# Substitutions in a minibinder against an HTH cro/C1-type domain-containing protein

Target, an HTH cro/C1-type domain-containing protein or one domain of it: MKGIQCKLARVALDWGVLDLANAAKVSTQTITRLERGEELRDATLLKIKSVLEDAGIEFIPENGGGVGVRFARATEHEK

Starting minibinder, 93 residues: PSPRERRRAMERLLRLIREAVRAVEALAEVSGRPASLDIRVERSPEGDPILSMRARFGDYRLFLFAALSEPVRAARIAENFVERLRAEVARHR

The site has two parts. The binder's first strand pairs with a target strand, making backbone hydrogen bonds from A35, L37, I39 and V41 to target R73, F71, V69 and V67, respectively. Alongside it, the binder's first helix lies across target V11, A12 and D14 and reaches target F71 and R73.

Every structure and binding outcome here comes from computation rather than experiment. Each round is compared with the working design, the best one so far. Residues belong to the binder unless marked as the target's.

## Round 1: L14→Q/R18→W

L14→Q/R18→W, in the first helix, is predicted to be helpful. L14 only grazes target K7 and V11, whereas Q14 rests against V11. W18 gives up arginine's salt bridge to target D14 and its contact with target V11, lying against target L13 and D14 instead. Contact with target L8 also shifts from I39 to V41. This round cannot separate the two substitutions, and both are carried forward.

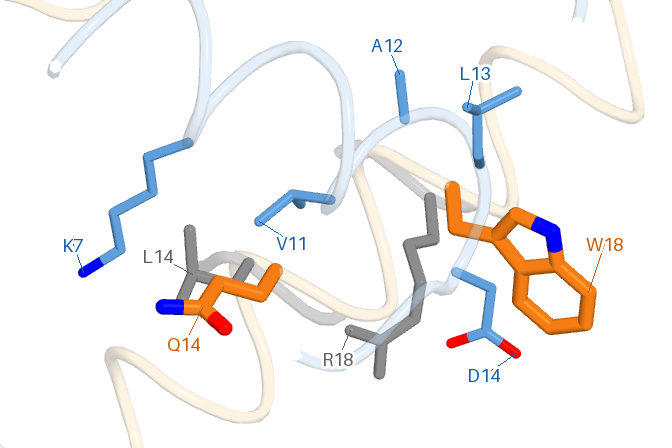
L14→Q and R18→W beside target K7, V11, L13 and D14, with old side chains in gray, new ones in orange and target residues in blue. In every panel, a dashed line is a polar contact in that particular model; the text goes by what most predictions agree on, which may be fewer bonds.

## Round 2: E83→A

E83→A is predicted to be harmless, leaving binding about the same. The position is in the second helix, where neither side chain keeps up any contact with the target. The working design retains E83.

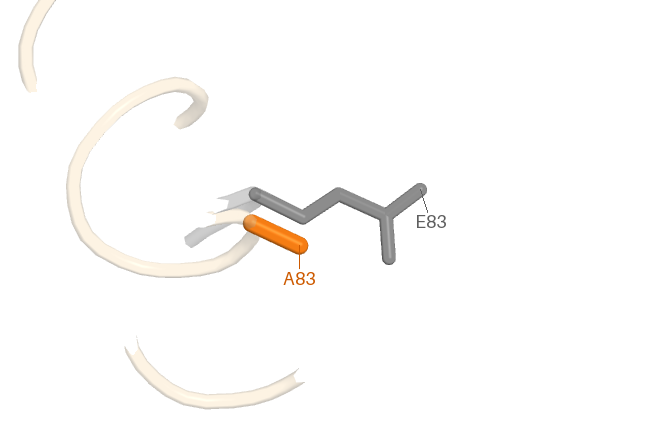
E83→A, with no target residue near enough to draw.

## Round 3: A28→I/D38→E

Predicted affinity falls with A28→I/D38→E. In the first helix, either residue at 28 touches target R73. On the strand, E38 keeps aspartate's salt bridge to target R70 and its contact with target I60, but stops packing against R70. The longer acid may fit less well, or the bulkier I28 may be responsible. Neither is kept.

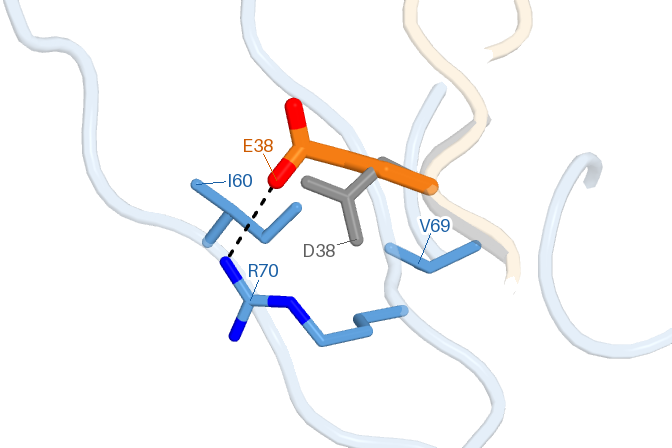
D38→E beside target I60, V69 and R70.

## Round 4: D38→L

The D38→L variant is expected to be a weaker binder. Leucine cannot form the salt bridge and only brushes target I60, V69 and R70, while nearby R40 loses contact with target I60. This single change suggests that an acid suits the spot facing target R70 better than a hydrophobic group does. D38 stays.

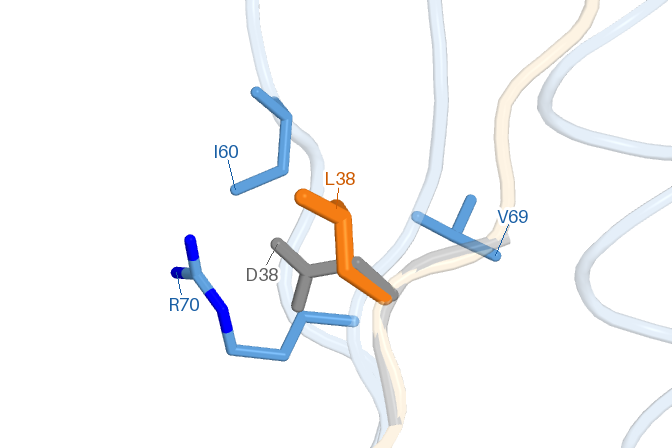
D38→L beside target I60, V69 and R70.

## Round 5: D38→I/E42→L

D38→I/E42→L is predicted to be harmful. Isoleucine preserves packing against target I60 and R70 but lacks the salt bridge. Further along the strand, L42 trades glutamate's contact with target G65 for a glancing one with target G66. The lost charge pair is again a plausible cause, though it is not isolated here. Both substitutions are dropped.

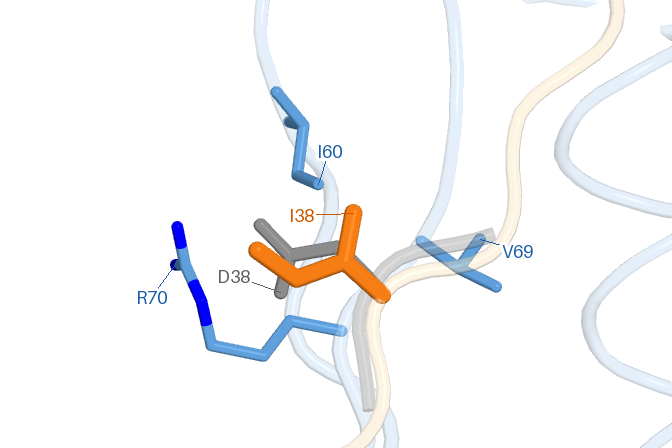
D38→I beside target I60, V69 and R70.

## Round 6: I17→W/D38→Q

With I17→W/D38→Q, predicted affinity falls sharply. The variant cannot be placed reliably on the target, so its contacts are unknown. Tryptophan may be too large where I17 meets target V11, and glutamine lacks the charge that pairs D38 with target R70. The working design is unchanged.

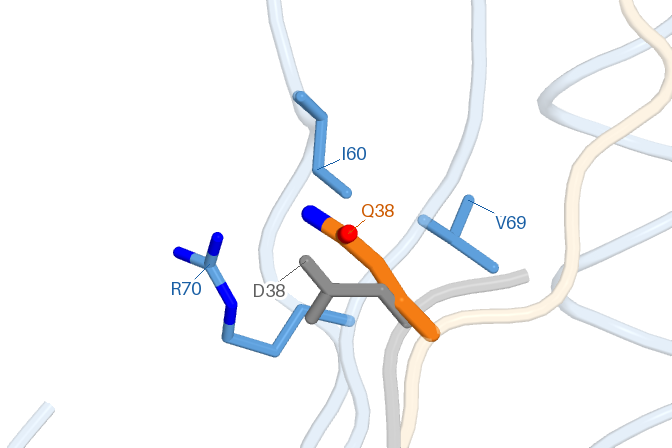
D38→Q laid onto the earlier design's pose, near target I60, V69 and R70.

## Round 7: W18→R/E42→S

Predicted affinity holds about level with W18→R/E42→S. R18 leaves target L13 and regains target V11 and the salt bridge to target D14. Where E42 sits against target G65, serine only skims target G65 and G66. Position 18 may accept either kind of contact, unless the two changes offset each other. W18 and E42 remain.

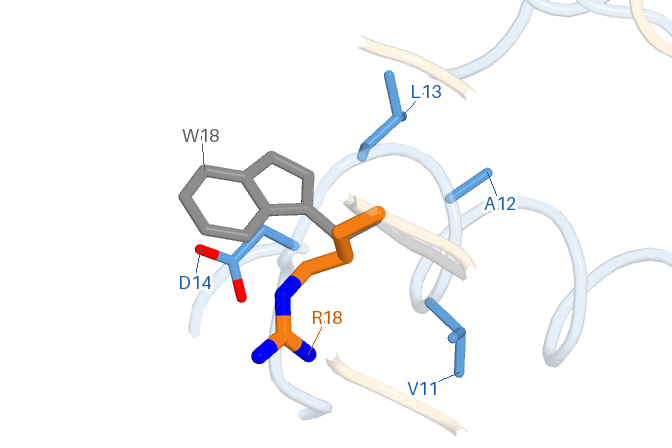
W18→R beside target V11, A12, L13 and D14.

## Round 8: E25→Q/E42→M

The E25→Q/E42→M variant is expected to be a stronger binder. In the helix, Q25 stays against target F71 but loses the salt bridge to target R73. M42 exchanges contact with target G65 for a light touch on target G66. These contacts do not explain the gain. Both substitutions enter the working design.

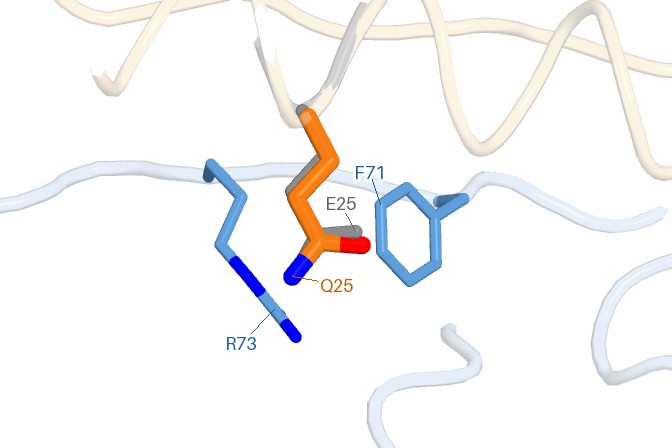
E25→Q beside target F71 and R73.

## Round 9: M42→E

The reversion M42→E is predicted to be harmful, even though glutamate recovers contact with target G65 in place of methionine's faint one with target G66. Methionine is therefore favored in this background and stays. A flexible, uncharged side chain may sit more easily than an acid by this glycine-rich loop, but the contacts do not establish why.

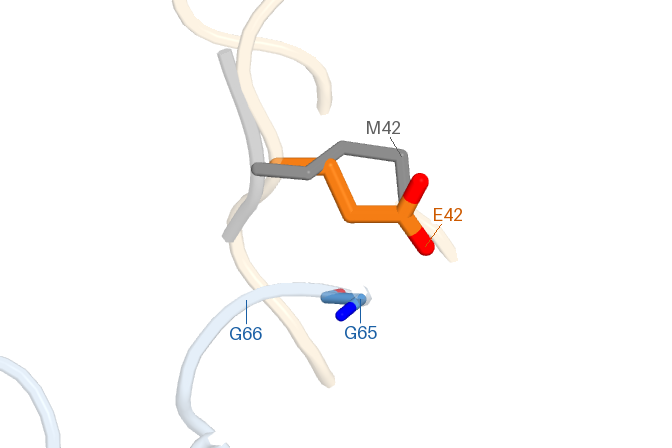
M42→E beside target G65 and G66.

## Round 10: W18→R/I39→F

W18→R/I39→F is predicted to be very harmful. R18 loses target L13, while both it and R22 form salt bridges with target D14. F39 keeps isoleucine's backbone bond to target V69 and its packing against target L8 and V69, and adds target A12. The added contacts do not account for the loss. Since R18 is tolerated in round 7, crowding by the phenyl ring is the likelier cause, though unproven. Neither change is kept.

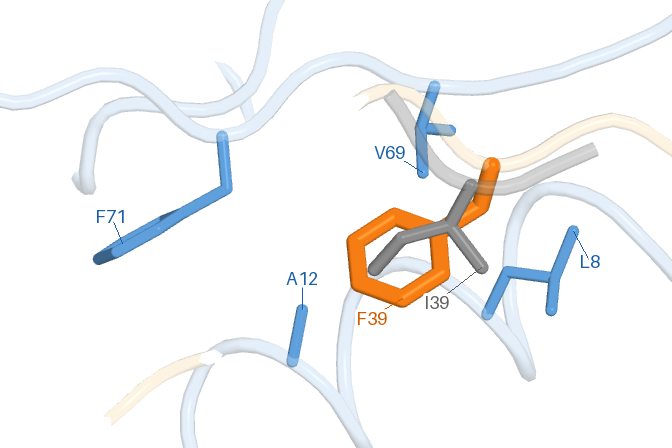
I39→F among target L8, A12, V69 and F71.

## Round 11: V21→R/R33→A

Predicted affinity falls steeply with V21→R/R33→A, and no dependable binding arrangement emerges. In the working design, V21 nestles against target A12 and F71, while the loop residue R33 hardly reaches target R73. A long, charged side chain probably fits poorly in valine's nonpolar spot, although the loop change could contribute. Both are discarded.

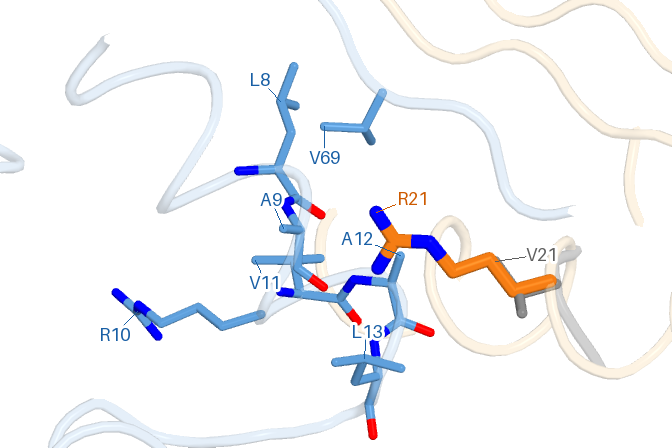
V21→R laid onto the earlier design's pose, near target L8, V11, A12, L13 and V69.

## Round 12: V21→W/P34→S

The V21→W/P34→S variant is expected to be a much weaker binder. W21 keeps target F71 but loses target A12, and I39 no longer packs against target V69. In the loop, serine, like proline, makes only marginal contact around target R73 and A74. Together with round 11, this suggests limited room at position 21, though neither round changes it alone. V21 and P34 stay.

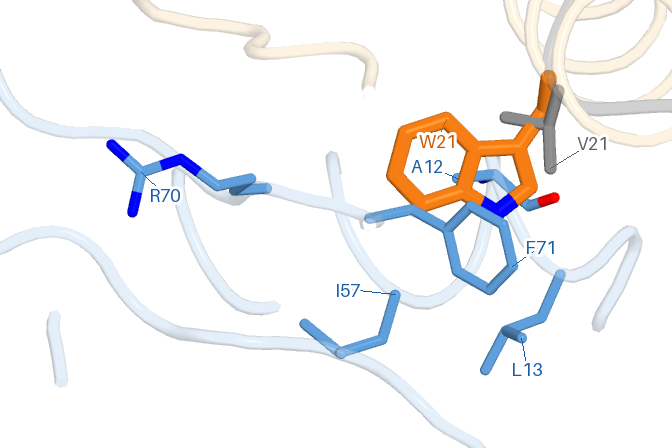
V21→W near target A12, L13, I57 and F71.

## Round 13: D38→F/V41→A

D38→F/V41→A is predicted to be strongly harmful, and the modelled complex is too uncertain to show contacts. Phenylalanine removes the acid facing target R70, and alanine trims the side chain that rests on target I4 and L8. Either loss could loosen the strand, and neither substitution is adopted.

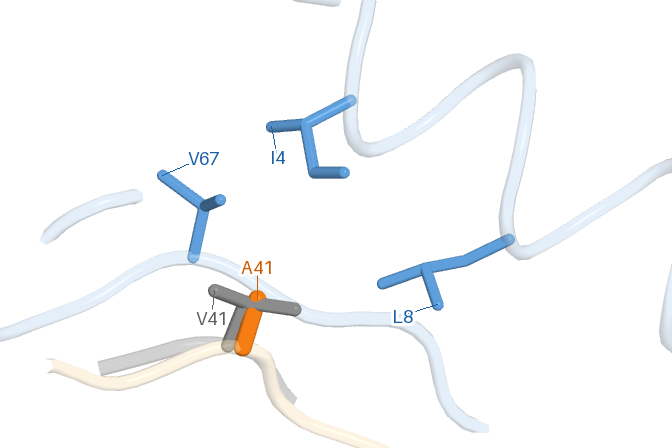
V41→A beside target I4, L8 and V67.

## Round 14: S36→L/L37→P

S36→L/L37→P brings a large fall in predicted affinity and leaves the binder's placement unresolved. In the working design, S36 lies against target R70 and A72, and L37 bonds through its backbone to target F71. Proline has no amide hydrogen and fits strands poorly, so broken pairing is a reasonable inference, with leucine's bulk another possible factor. The pair is dropped.

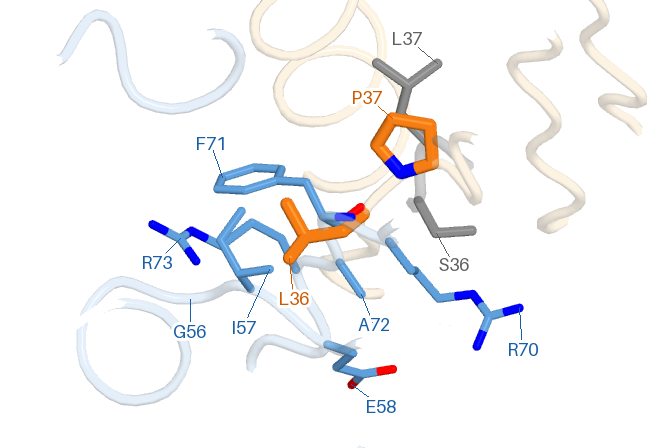
S36→L and L37→P laid onto the earlier design's pose, near target R70, F71, A72 and R73.

## Round 15: Q14→L

Reverting with Q14→L is expected to give a weaker binder. Both side chains rest on target V11 here, so the contacts leave the difference unexplained. The result does support a contribution from glutamine to the predicted gain in round 1, and Q14 is retained.

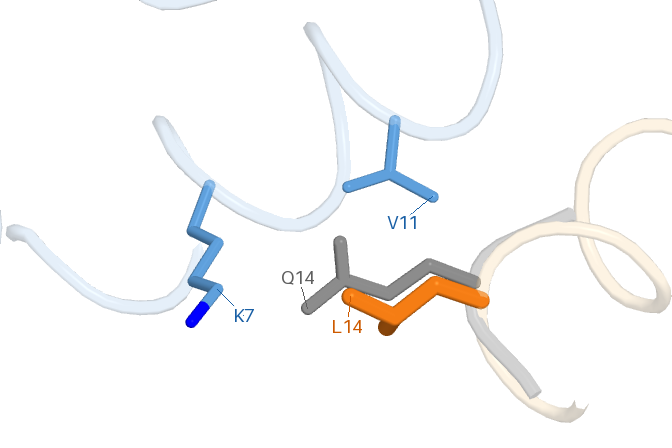
Q14→L beside target K7 and V11.

## Round 16: R40→D

R40→D alone is predicted to be very harmful, with no trustworthy pose for the variant. R40 stretches over target I60, V67 and G68 and hydrogen-bonds to the backbone of target G66, despite lying near the positive charge of target R70. Aspartate would remove that repulsion, but is probably too short to replace those contacts. R40 stays.

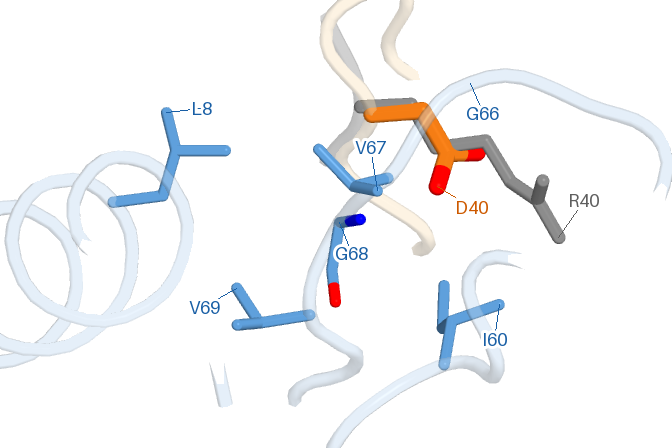
R40→D laid onto the earlier design's pose, near target I60, G66, V67 and G68.

## Round 17: Q25→D

Predicted affinity rises with Q25→D. Aspartate keeps the contact with target F71 and restores a salt bridge to target R73. The original E25 also makes that bridge, yet its removal is part of a favorable pair in round 8, so charge alone may not be the explanation. Perhaps the shorter acid positions the charge better. D25 is carried forward.

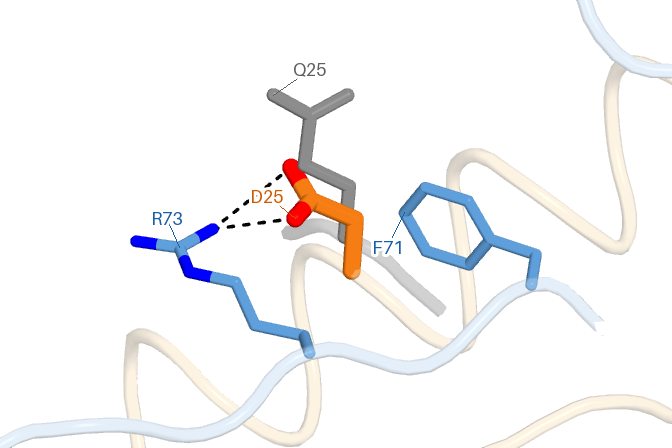
Q25→D beside target F71 and R73.

## The final design

The best design overall carries L14→Q/R18→W/E25→D/E42→M. It is expected to be a much stronger binder than the starting design, and its interface is modelled with confidence.

Final sequence: PSPRERRRAMERLQRLIWEAVRAVDALAEVSGRPASLDIRVMRSPEGDPILSMRARFGDYRLFLFAALSEPVRAARIAENFVERLRAEVARHR

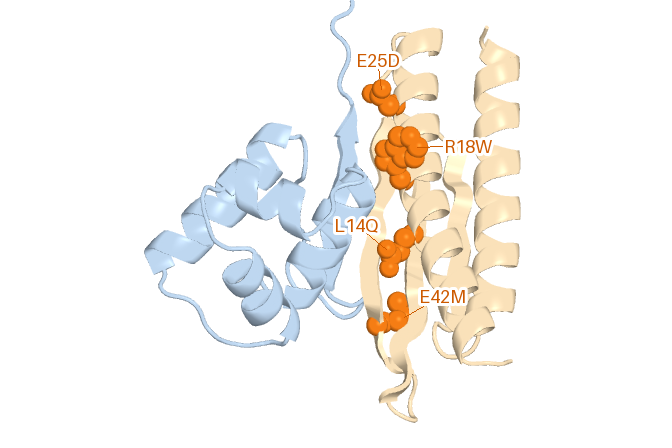
The whole final complex, with the target in pale blue, the binder in pale orange and side chains that differ from the start as orange spheres.

## What this target wants from a binder

The predictions favor an intact strand whose positions 35, 37, 39 and 41 pair with the target backbone from R73 to V67. Along it, they prefer aspartate at 38 facing target R70, a long arginine at 40 over target I60, and methionine rather than glutamate at 42. Medium-sized aliphatic residues at 39 and 41 appear to suit target I4, L8 and V69, though that evidence comes from paired substitutions.

On the helix, the predictions favor glutamine over leucine at 14 and aspartate over glutamine at 25, beside target R73. I17 and V21 supply compact nonpolar packing against target V11, A12 and F71, while position 18 seems to accept tryptophan or arginine.

The clearest things to avoid are losing the aspartate at 38 and putting one at 40. Proline at 37, alanine at 41, arginine at 21 and large rings at 17, 21 or 39 each appear in pairs with large predicted losses, so they are best treated as risks.